A methionine on a helix lay at the centre of the site, with a phenylalanine, a threonine and acidic side chains around it. It belonged to the target, an MmcQ/YjbR family DNA-binding protein from Rhodobacterales, and the binder was an antibody Fv. All structures and binding outcomes here were computed, and none was measured.

Target sequence: MTETSDLPMTEDALCAFCDALPGATRSQPFGPGIEVWKIGGKIFALMAPGSGRISVKCADPEFAAMLIETGRAQKAPYLPRGGWISVGFGAQDTDEMAHRLRESHATVRASLPRRVREGLD

Starting Fv: VH: EVQLVQSGAEVKKPGESLKISCKGSGYDVLTNFIGWVRQMPGKGLEWMGMILLYFSIARYSPSFQGQVTISADKSITTAYLQWSSLKASDTAMYYCARTWRKGGVWVFDPWGQGTLVTVSS VL: DIVMTQTPLSSPVTLGQPASISCRSSQSLLNSYGSNGLSWLQQRPGQPPRLLIYKASTRASGVPDRFSGSGAGTDFTLKISRVEAEDVGVYYCMQTLQLPFTFGGGTKVEIK

Computed backbone of the complex, before any changes:
Amino acid sequence: MTETSDLPMTEDALCAFCDALPGATRSQPFGPGIEVWKIGGKIFALMAPGSGRISVKCADPEFAAMLIETGRAQKAPYLPRGGWISVGFGAQDTDEMAHRLRESHATVRASLPRRVREGLD
Amino acid sequence: EVQLVQSGAEVKKPGESLKISCKGSGYDVLTNFIGWVRQMPGKGLEWMGMILLYFSIARYSPSFQGQVTISADKSITTAYLQWSSLKASDTAMYYCARTWRKGGVWVFDPWGQGTLVTVSS
Amino acid sequence: DIVMTQTPLSSPVTLGQPASISCRSSQSLLNSYGSNGLSWLQQRPGQPPRLLIYKASTRASGVPDRFSGSGAGTDFTLKISRVEAEDVGVYYCMQTLQLPFTFGGGTKVEIK
Repeated sequence: MTETSDLPMTEDALCAFCDALPGATRSQPFGPGIEVWKIGGKIFALMAPGSGRISVKCADPEFAAMLIETGRAQKAPYLPRGGWISVGFGAQDTDEMAHRLRESHATVRASLPRRVREGLD
Repeated sequence: EVQLVQSGAEVKKPGESLKISCKGSGYDVLTNFIGWVRQMPGKGLEWMGMILLYFSIARYSPSFQGQVTISADKSITTAYLQWSSLKASDTAMYYCARTWRKGGVWVFDPWGQGTLVTVSS
Repeated sequence: DIVMTQTPLSSPVTLGQPASISCRSSQSLLNSYGSNGLSWLQQRPGQPPRLLIYKASTRASGVPDRFSGSGAGTDFTLKISRVEAEDVGVYYCMQTLQLPFTFGGGTKVEIK
């Protein structure tokens, strides 16, 4: 699926983007109502289909708080504190959403033990 | 070193346009807000608004909404404050400041050196 | 908007003597994490503002320990235990709990 960078991602495009991130796996560990993407066994994205929202992790928990407090993001449901935000992907263009997804993926990957990271090739 | 460097003093006439700048360096400028603060001659400080540079997410004080435009050029880590038509009452010192969360609260630190704008016939 | 009220307007002080500045907010500045979104700024003559205190009582890096902040909720105090010549200037409290961020009217500290 192809979109211009100044338009929001569709849900299908967002799922395809997450699927394409290096080492990403997709599953429904909490049942069919929630899509979960993992890298090295750790969640980097979570979405309830049809919600119009996706939960992602910011590299800096204070940055996450800034986005929440300025109204650009909301607190992530189901995920503990520590940098998780919920974003409405209809309110962001493709480039902004892609940035948030890449950052979440990279942040979670960096938190993995070295042996796990090296095995993700 | 963390720095914000502002453009030089301006002398303008009523009705002219103006764009002043604030360049951040020495920190991750793109994932931080740059805030703008006005100080009219002999008066206190007034928060005008702020911008998150990477995504050009601007937030304004209600007192300044529609009166100025806050924008950014992320490629040169620079925020701007601009007027389409200056008034004599815009005569003031304008400061920028790194606006970010430190230890769970918003802070303004450090501050730029200020840009004096003089608007007179 | 949260209104910040600062007293006194002017504080002439003898060198080496203490100074005390009061700041009151129109509503509590306590955030959901138990921290007060209250900063104190110093503006020396001809200079930009400088952060002295954040979270009501935490000194910023490089700020001498003669500066202390106290208070919670709606009442806050900045104290200078022994005023030095370099402390001359205007001091502002600022709430950073919510947008729009707002300042007190300022207190001029000067040597008499």

Numbering runs sequentially along each chain. Binder residues are marked VH or VL, and unmarked residues are the target's.

In the starting model, VH F33, VH R101 and VH W106 gathered around that methionine, M66. VH T31 and VH L52 lay against F63, while other CDR-H2 residues reached T70, R72 and E96. CDR-H3 made polar contacts with E62 and E69. Each mutant was built on, and compared with, the best design so far, called the template.

## Mutant 1: VH G103E

VH G103, in CDR-H3, only grazed E62. The swap to glutamate yielded a much looser predicted binder, and no reliable pose emerged. A new carboxylate beside E62 would probably be repelled, and the loop may also have needed the backbone freedom of glycine.

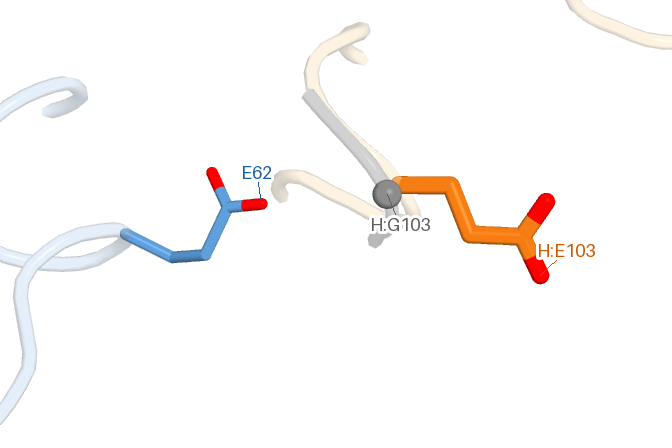
VH G103E is shown beside E62, with the old residue in gray, the new side chain in orange and the target in blue. The close-ups each come from a single predicted structure, whose polar contacts are dashed; the text counts only contacts that most of the models share.

## Mutant 2: VL S35N

VL S35, in CDR-L1, had no lasting contact with the target. With asparagine there, the modelled complex seemed far more loosely bound, and its arrangement became uncertain. Contacts with the target did not explain the loss.

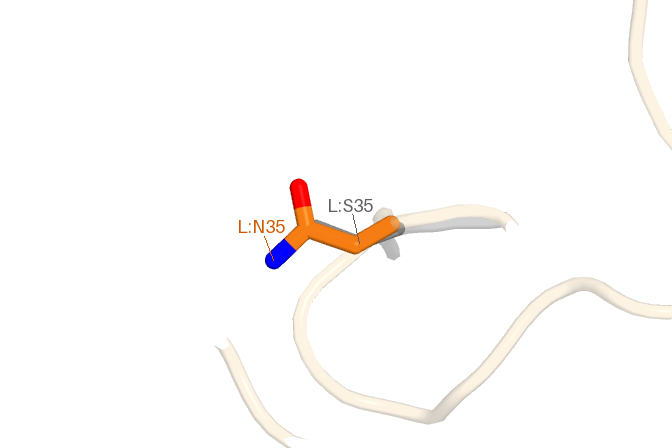
VL S35N is laid onto the template's pose, with no target residue near enough to draw.

## Mutant 3: VH W100I

VH W100, in CDR-H3, made only glancing contact with M66. Given isoleucine instead, the Fv was predicted to bind much less readily and could not be placed with confidence. Since little direct contact was at stake, the short, branched side chain may have disturbed the shape of the loop.

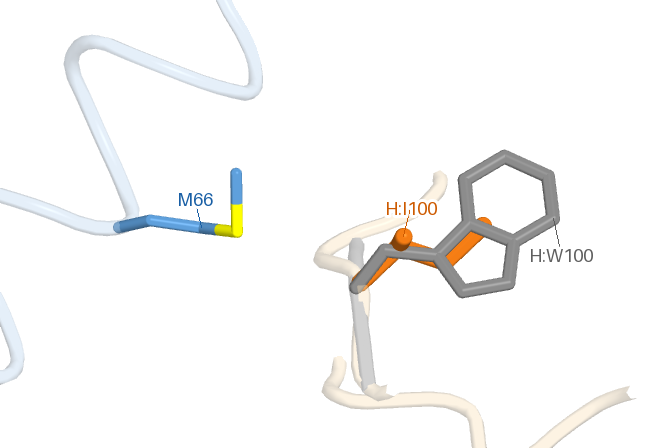
VH W100I is overlaid on the template's pose near M66.

## Mutant 4: VH L52W

VH L52, in CDR-H2, rested against F63. Tryptophan at this position yielded a far looser computed binder with no dependable pose. Both side chains are hydrophobic, so size was the likely problem: an indole may not fit where leucine already met the target's ring.

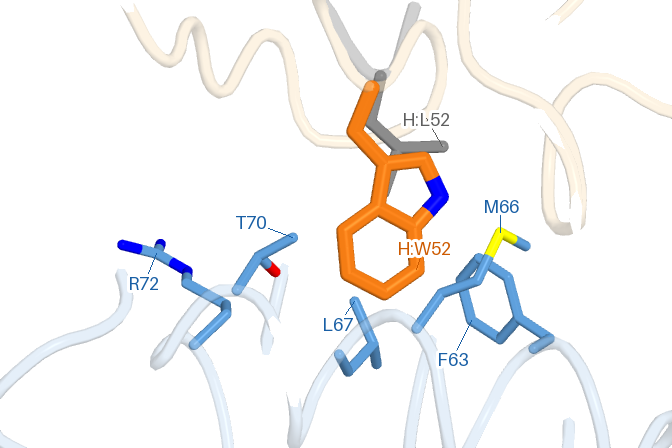
VH L52W is set on the template's pose among F63, M66, L67, T70 and R72.

## Mutant 5: VH Y54R + VL G37S

Neither VH Y54 in CDR-H2 nor VL G37 in CDR-L1 touched the target consistently. With arginine and serine in their respective places, the modelled complex seemed far more tightly bound, and this mutant became the template.

VH R54 now lay against H99, while VL S37 still made no regular contact. Arginine's reach may have extended the interface, and its charge may have suited a helix bearing D95 and E96. The serine could also have helped indirectly, and the two swaps were never tested apart.

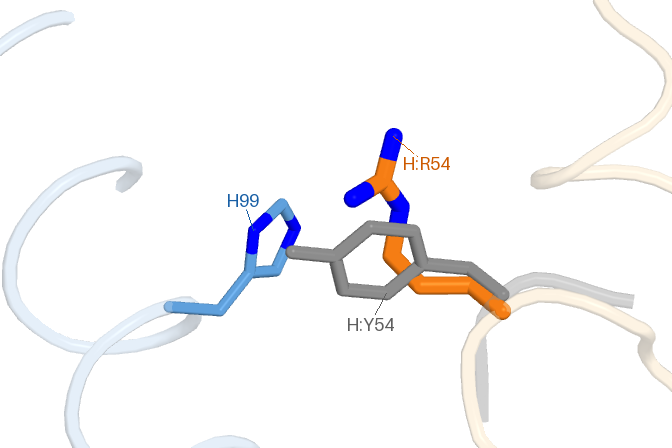
VH Y54R is shown with H99.

## Mutant 6: VH I57W + VH W106V

VH I57 in CDR-H2 leaned on R72, while VH W106 in CDR-H3 covered M66 and T70 and hydrogen-bonded to E69. Swapping them for tryptophan and valine yielded a looser predicted binder.

VH W57 spread across T70, G71 and R72, and VH M50 gained contact with T70, but VH V106 kept only M66. VH T31 also lost F63, and VH F33 lost T70. Added contact at the rim apparently failed to repay losses at the centre, although neither swap could be blamed alone.

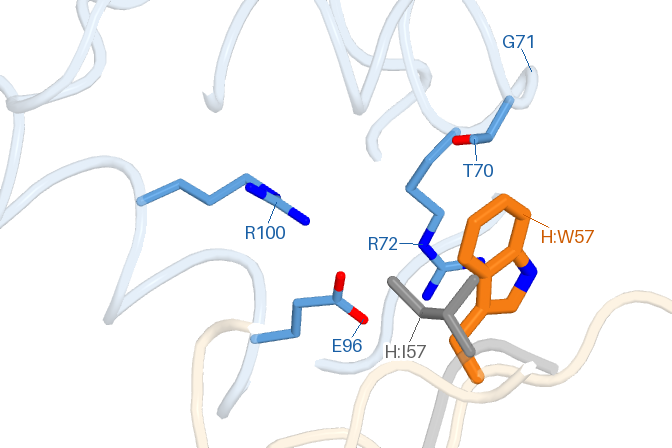
VH I57W is shown with T70, G71, R72, E96 and R100.

## Mutant 7: VH W106T

This swap changed only VH W106, the partner of M66, E69 and T70. With threonine there, the computed complex seemed much more loosely bound and had no trustworthy pose. An indole offers both a broad nonpolar face and a hydrogen-bond donor. Threonine, like valine, was probably too short to span the same residues.

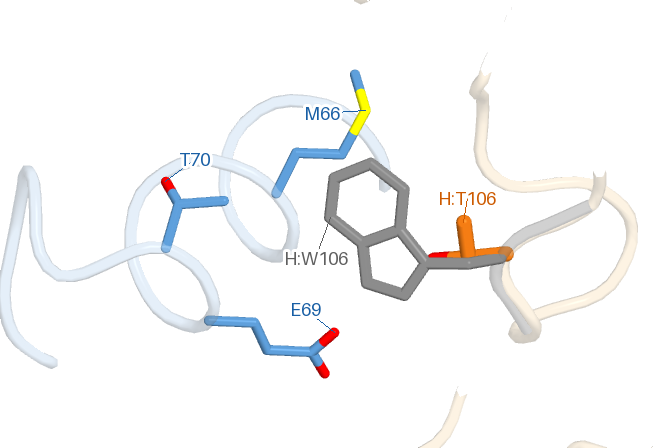
VH W106T is laid onto the template's pose beside M66, E69 and T70.

## Mutant 8: VL Y33F

VL Y33, in CDR-L1, brushed A65 and E69. Carrying phenylalanine, the Fv was expected to bind about as before, and the template was kept. The new ring made no persistent contact, which suggested that the hydroxyl and those light touches contributed little.

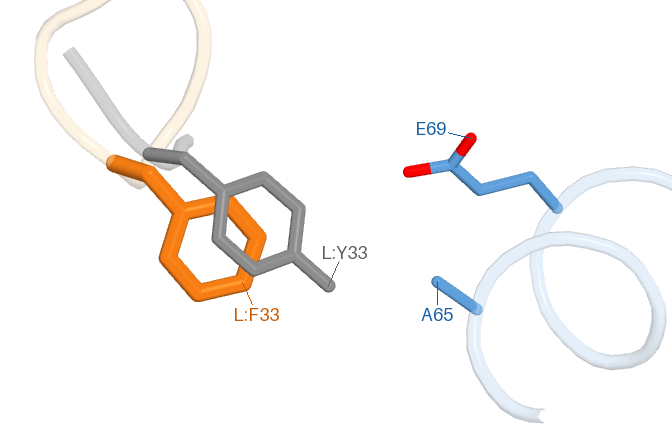
VL Y33F is shown near A65 and E69.

## Mutant 9: VH R101K

VH R101, in CDR-H3, lay along E62, A65 and M66 and formed salt bridges with E62 and E69. Lysine in its place yielded a much looser predicted binder whose position on the target was unresolved. Positive charge alone was apparently insufficient. Arginine's flat guanidinium donates hydrogen bonds in several directions, and it probably joined the glutamates in a way that lysine's single amine could not.

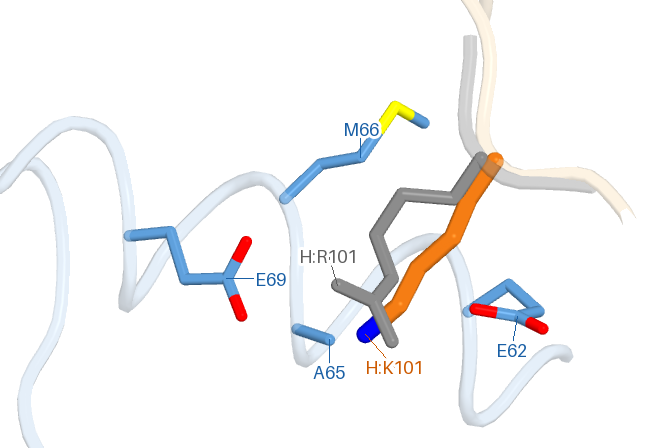
VH R101K is overlaid on the template's pose with E62, A65, M66 and E69.

## Mutant 10: VH F55H

In the template, VH F55 of CDR-H2 pressed against E96 and H99. With histidine there, the modelled complex seemed far more loosely bound, and no convincing pose remained. Even polar residues present carbon surfaces for packing, and a phenyl ring probably covered these better than the smaller imidazole, which is costlier to remove from water.

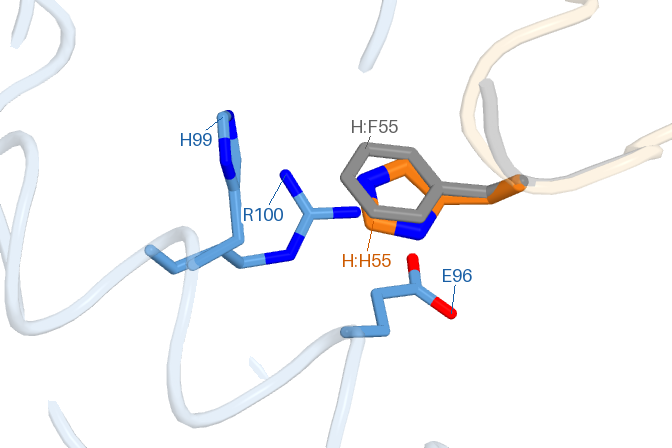
VH F55H is set on the template's pose beside E96, H99 and R100.

## Mutant 11: VH T31N

VH T31, in CDR-H1, sat against F63. With asparagine substituted, the Fv was predicted to bind more readily, and the swap entered the template. VH N31 met the same ring, so no new partner explained the gain. A flat polar group may have fitted there better than threonine's branched side chain.

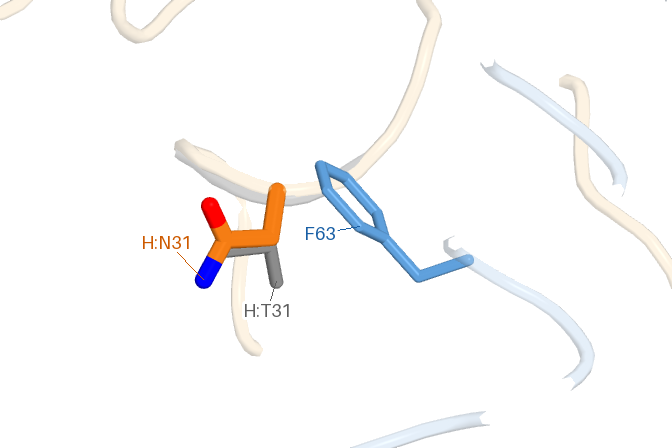
VH T31N is shown against F63.

## Mutant 12: VH W100R

VH W100 still only skimmed M66. The swap to arginine yielded a predicted binder roughly equivalent to the template and was not carried forward. VH R100 touched M66 just as lightly. Beside the isoleucine result, obtained on an earlier template, this suggested that length or the lack of a branch near the backbone mattered more here than aromaticity.

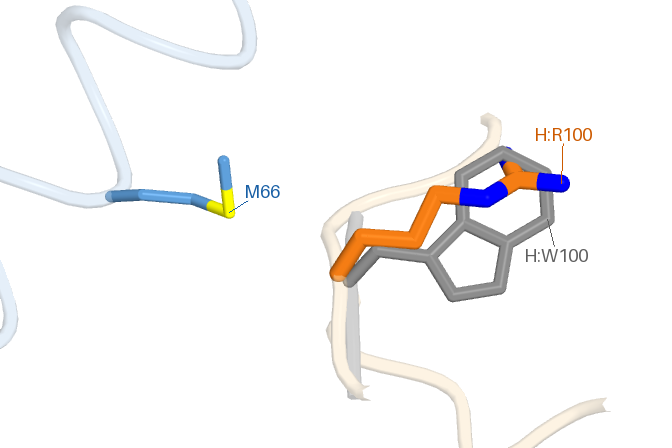
VH W100R is shown near M66.

## Mutant 13: VH F33Y + VH R101H

VH F33 in CDR-H1 lay over M66 and T70, and VH R101 bridged E62 and E69. With tyrosine and histidine at these positions, the computed complex seemed much more loosely bound and lacked a credible pose. Histidine, short and mostly neutral, was unlikely to preserve the salt bridges. That could account for the loss, but the effect of the tyrosine was not isolated.

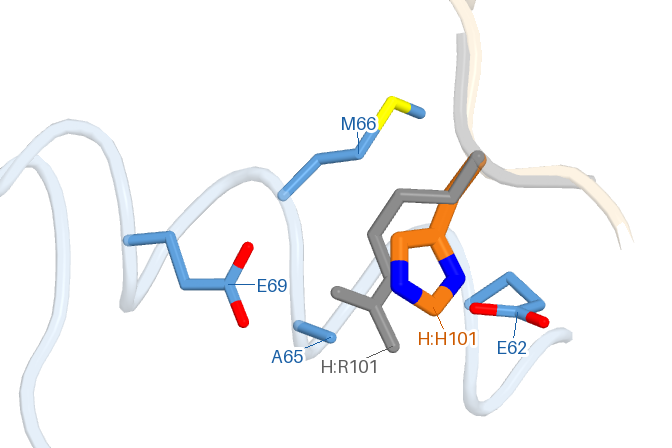
VH R101H is laid onto the template's pose among E62, A65, M66 and E69.

## Mutant 14: VH R101A

This swap cut VH R101, with its salt bridges and its packing against A65 and M66, back to a methyl group. The Fv was now expected to bind far less readily, and its placement was unreliable. Alanine supplied neither charge nor reach, which supported the inference that this position needed the whole arginine.

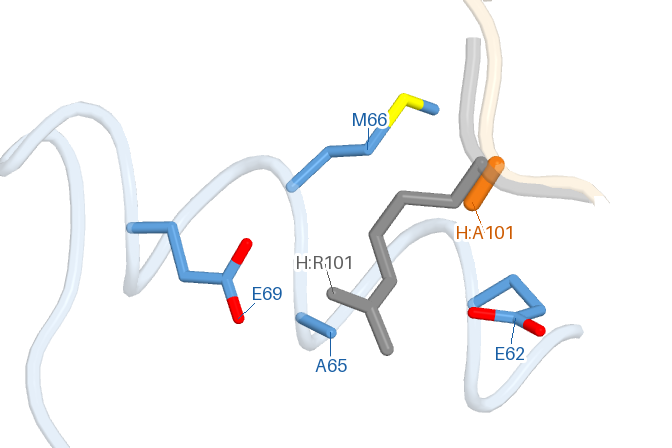
VH R101A is overlaid on the template's pose beside E62, A65, M66 and E69.

## Mutant 15: VH N31I + VH R59Y

VH N31 touched F63, and VH R59 in CDR-H2 hydrogen-bonded to the backbone of T70. Swapping them for isoleucine and tyrosine yielded a looser predicted binder.

VH I31 stayed against F63, and VH Y59 both packed against T70 and hydrogen-bonded to it, but VH F33 lost its own contact with T70. Arginine may have better suited the backbone carbonyls at the end of that helix, or VH position 31 may have favored a polar group. The paired swaps left the cause open.

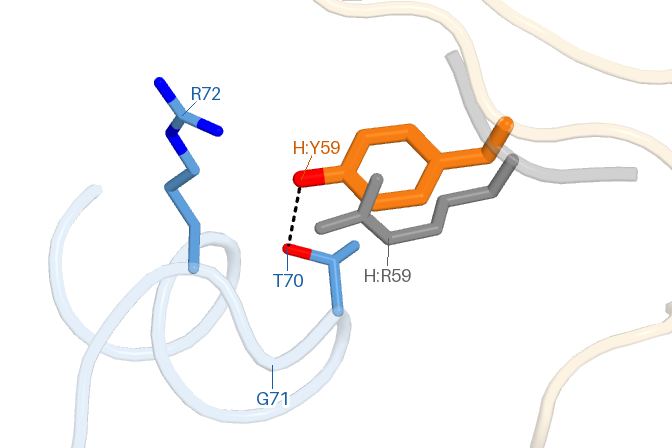
VH R59Y is shown with T70, G71 and R72.

## Mutant 16: VH N31D

VH N31, beside F63, was exchanged for aspartate, which has nearly the same shape but a negative charge. With this swap, the modelled complex seemed more tightly bound, and the mutant became the template.

VH D31 kept the contact with F63, and VH F55 now reached D95 as well. The aspartate formed no salt bridge with the target, so a small shift in how the loops were seated was one plausible reason for the gain.

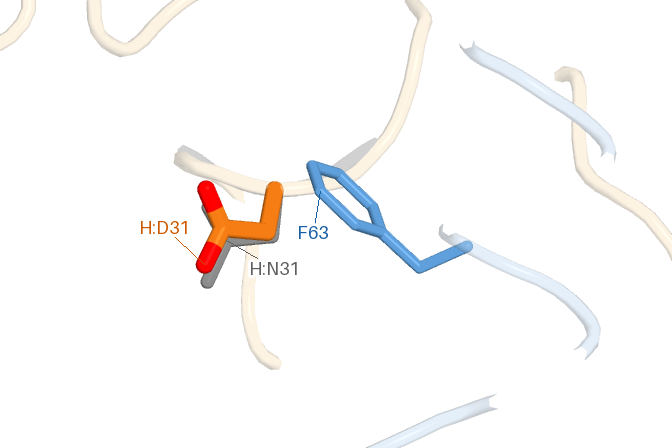
VH N31D is shown against F63.

## The final design and the site's preferences

The best design was mutant 16, which differed from the start by VH T31D + VH Y54R + VL G37S. It was predicted to bind far more tightly than the starting Fv, through a confidently modelled interface.

Final Fv: VH: EVQLVQSGAEVKKPGESLKISCKGSGYDVLDNFIGWVRQMPGKGLEWMGMILLRFSIARYSPSFQGQVTISADKSITTAYLQWSSLKASDTAMYYCARTWRKGGVWVFDPWGQGTLVTVSS VL: DIVMTQTPLSSPVTLGQPASISCRSSQSLLNSYGSNSLSWLQQRPGQPPRLLIYKASTRASGVPDRFSGSGAGTDFTLKISRVEAEDVGVYYCMQTLQLPFTFGGGTKVEIK

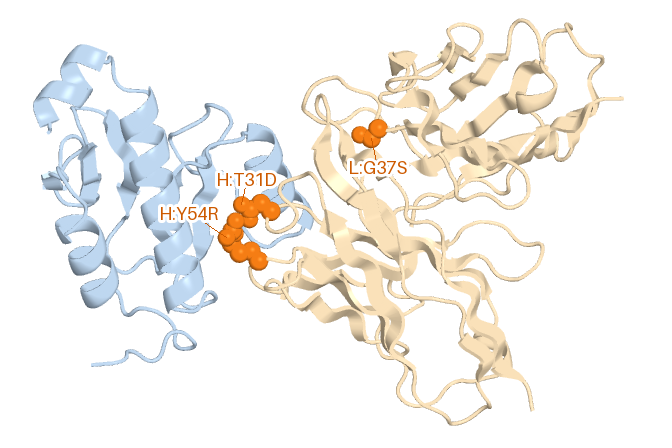
The whole final complex is shown with the target in pale blue, the binder in pale orange and the side chains that differ from the start as orange spheres.

The predictions favored an interface carried by VH, with aromatic cover over M66 and T70 and polar partners for the flanking glutamates. VH F33 and VH W106 supplied the cover, and the tryptophan also bonded to E69. VH R101 joined E62 to E69, while the backbones of VH G103 and VH G104 hydrogen-bonded to E62.

Around this centre, the models preferred leucine at VH 52 and a small polar residue at VH 31 against F63, with aspartate the best of those tried. Phenylalanine at VH 55 covered D95, E96 and H99, and arginine at VH 54, favored together with VL S37, also met H99. VH I57 and VH R59 held the other edge, at R72 and the backbone of T70.

The predictions argued against replacing VH R101 even with lysine, shrinking VH W106, enlarging VH L52, making VH F55 more polar or putting an acid at VH 103. Positions with little target contact also called for care: VL Y33F and VH W100R were tolerated, but VL S35N and VH W100I each sharply weakened predicted binding.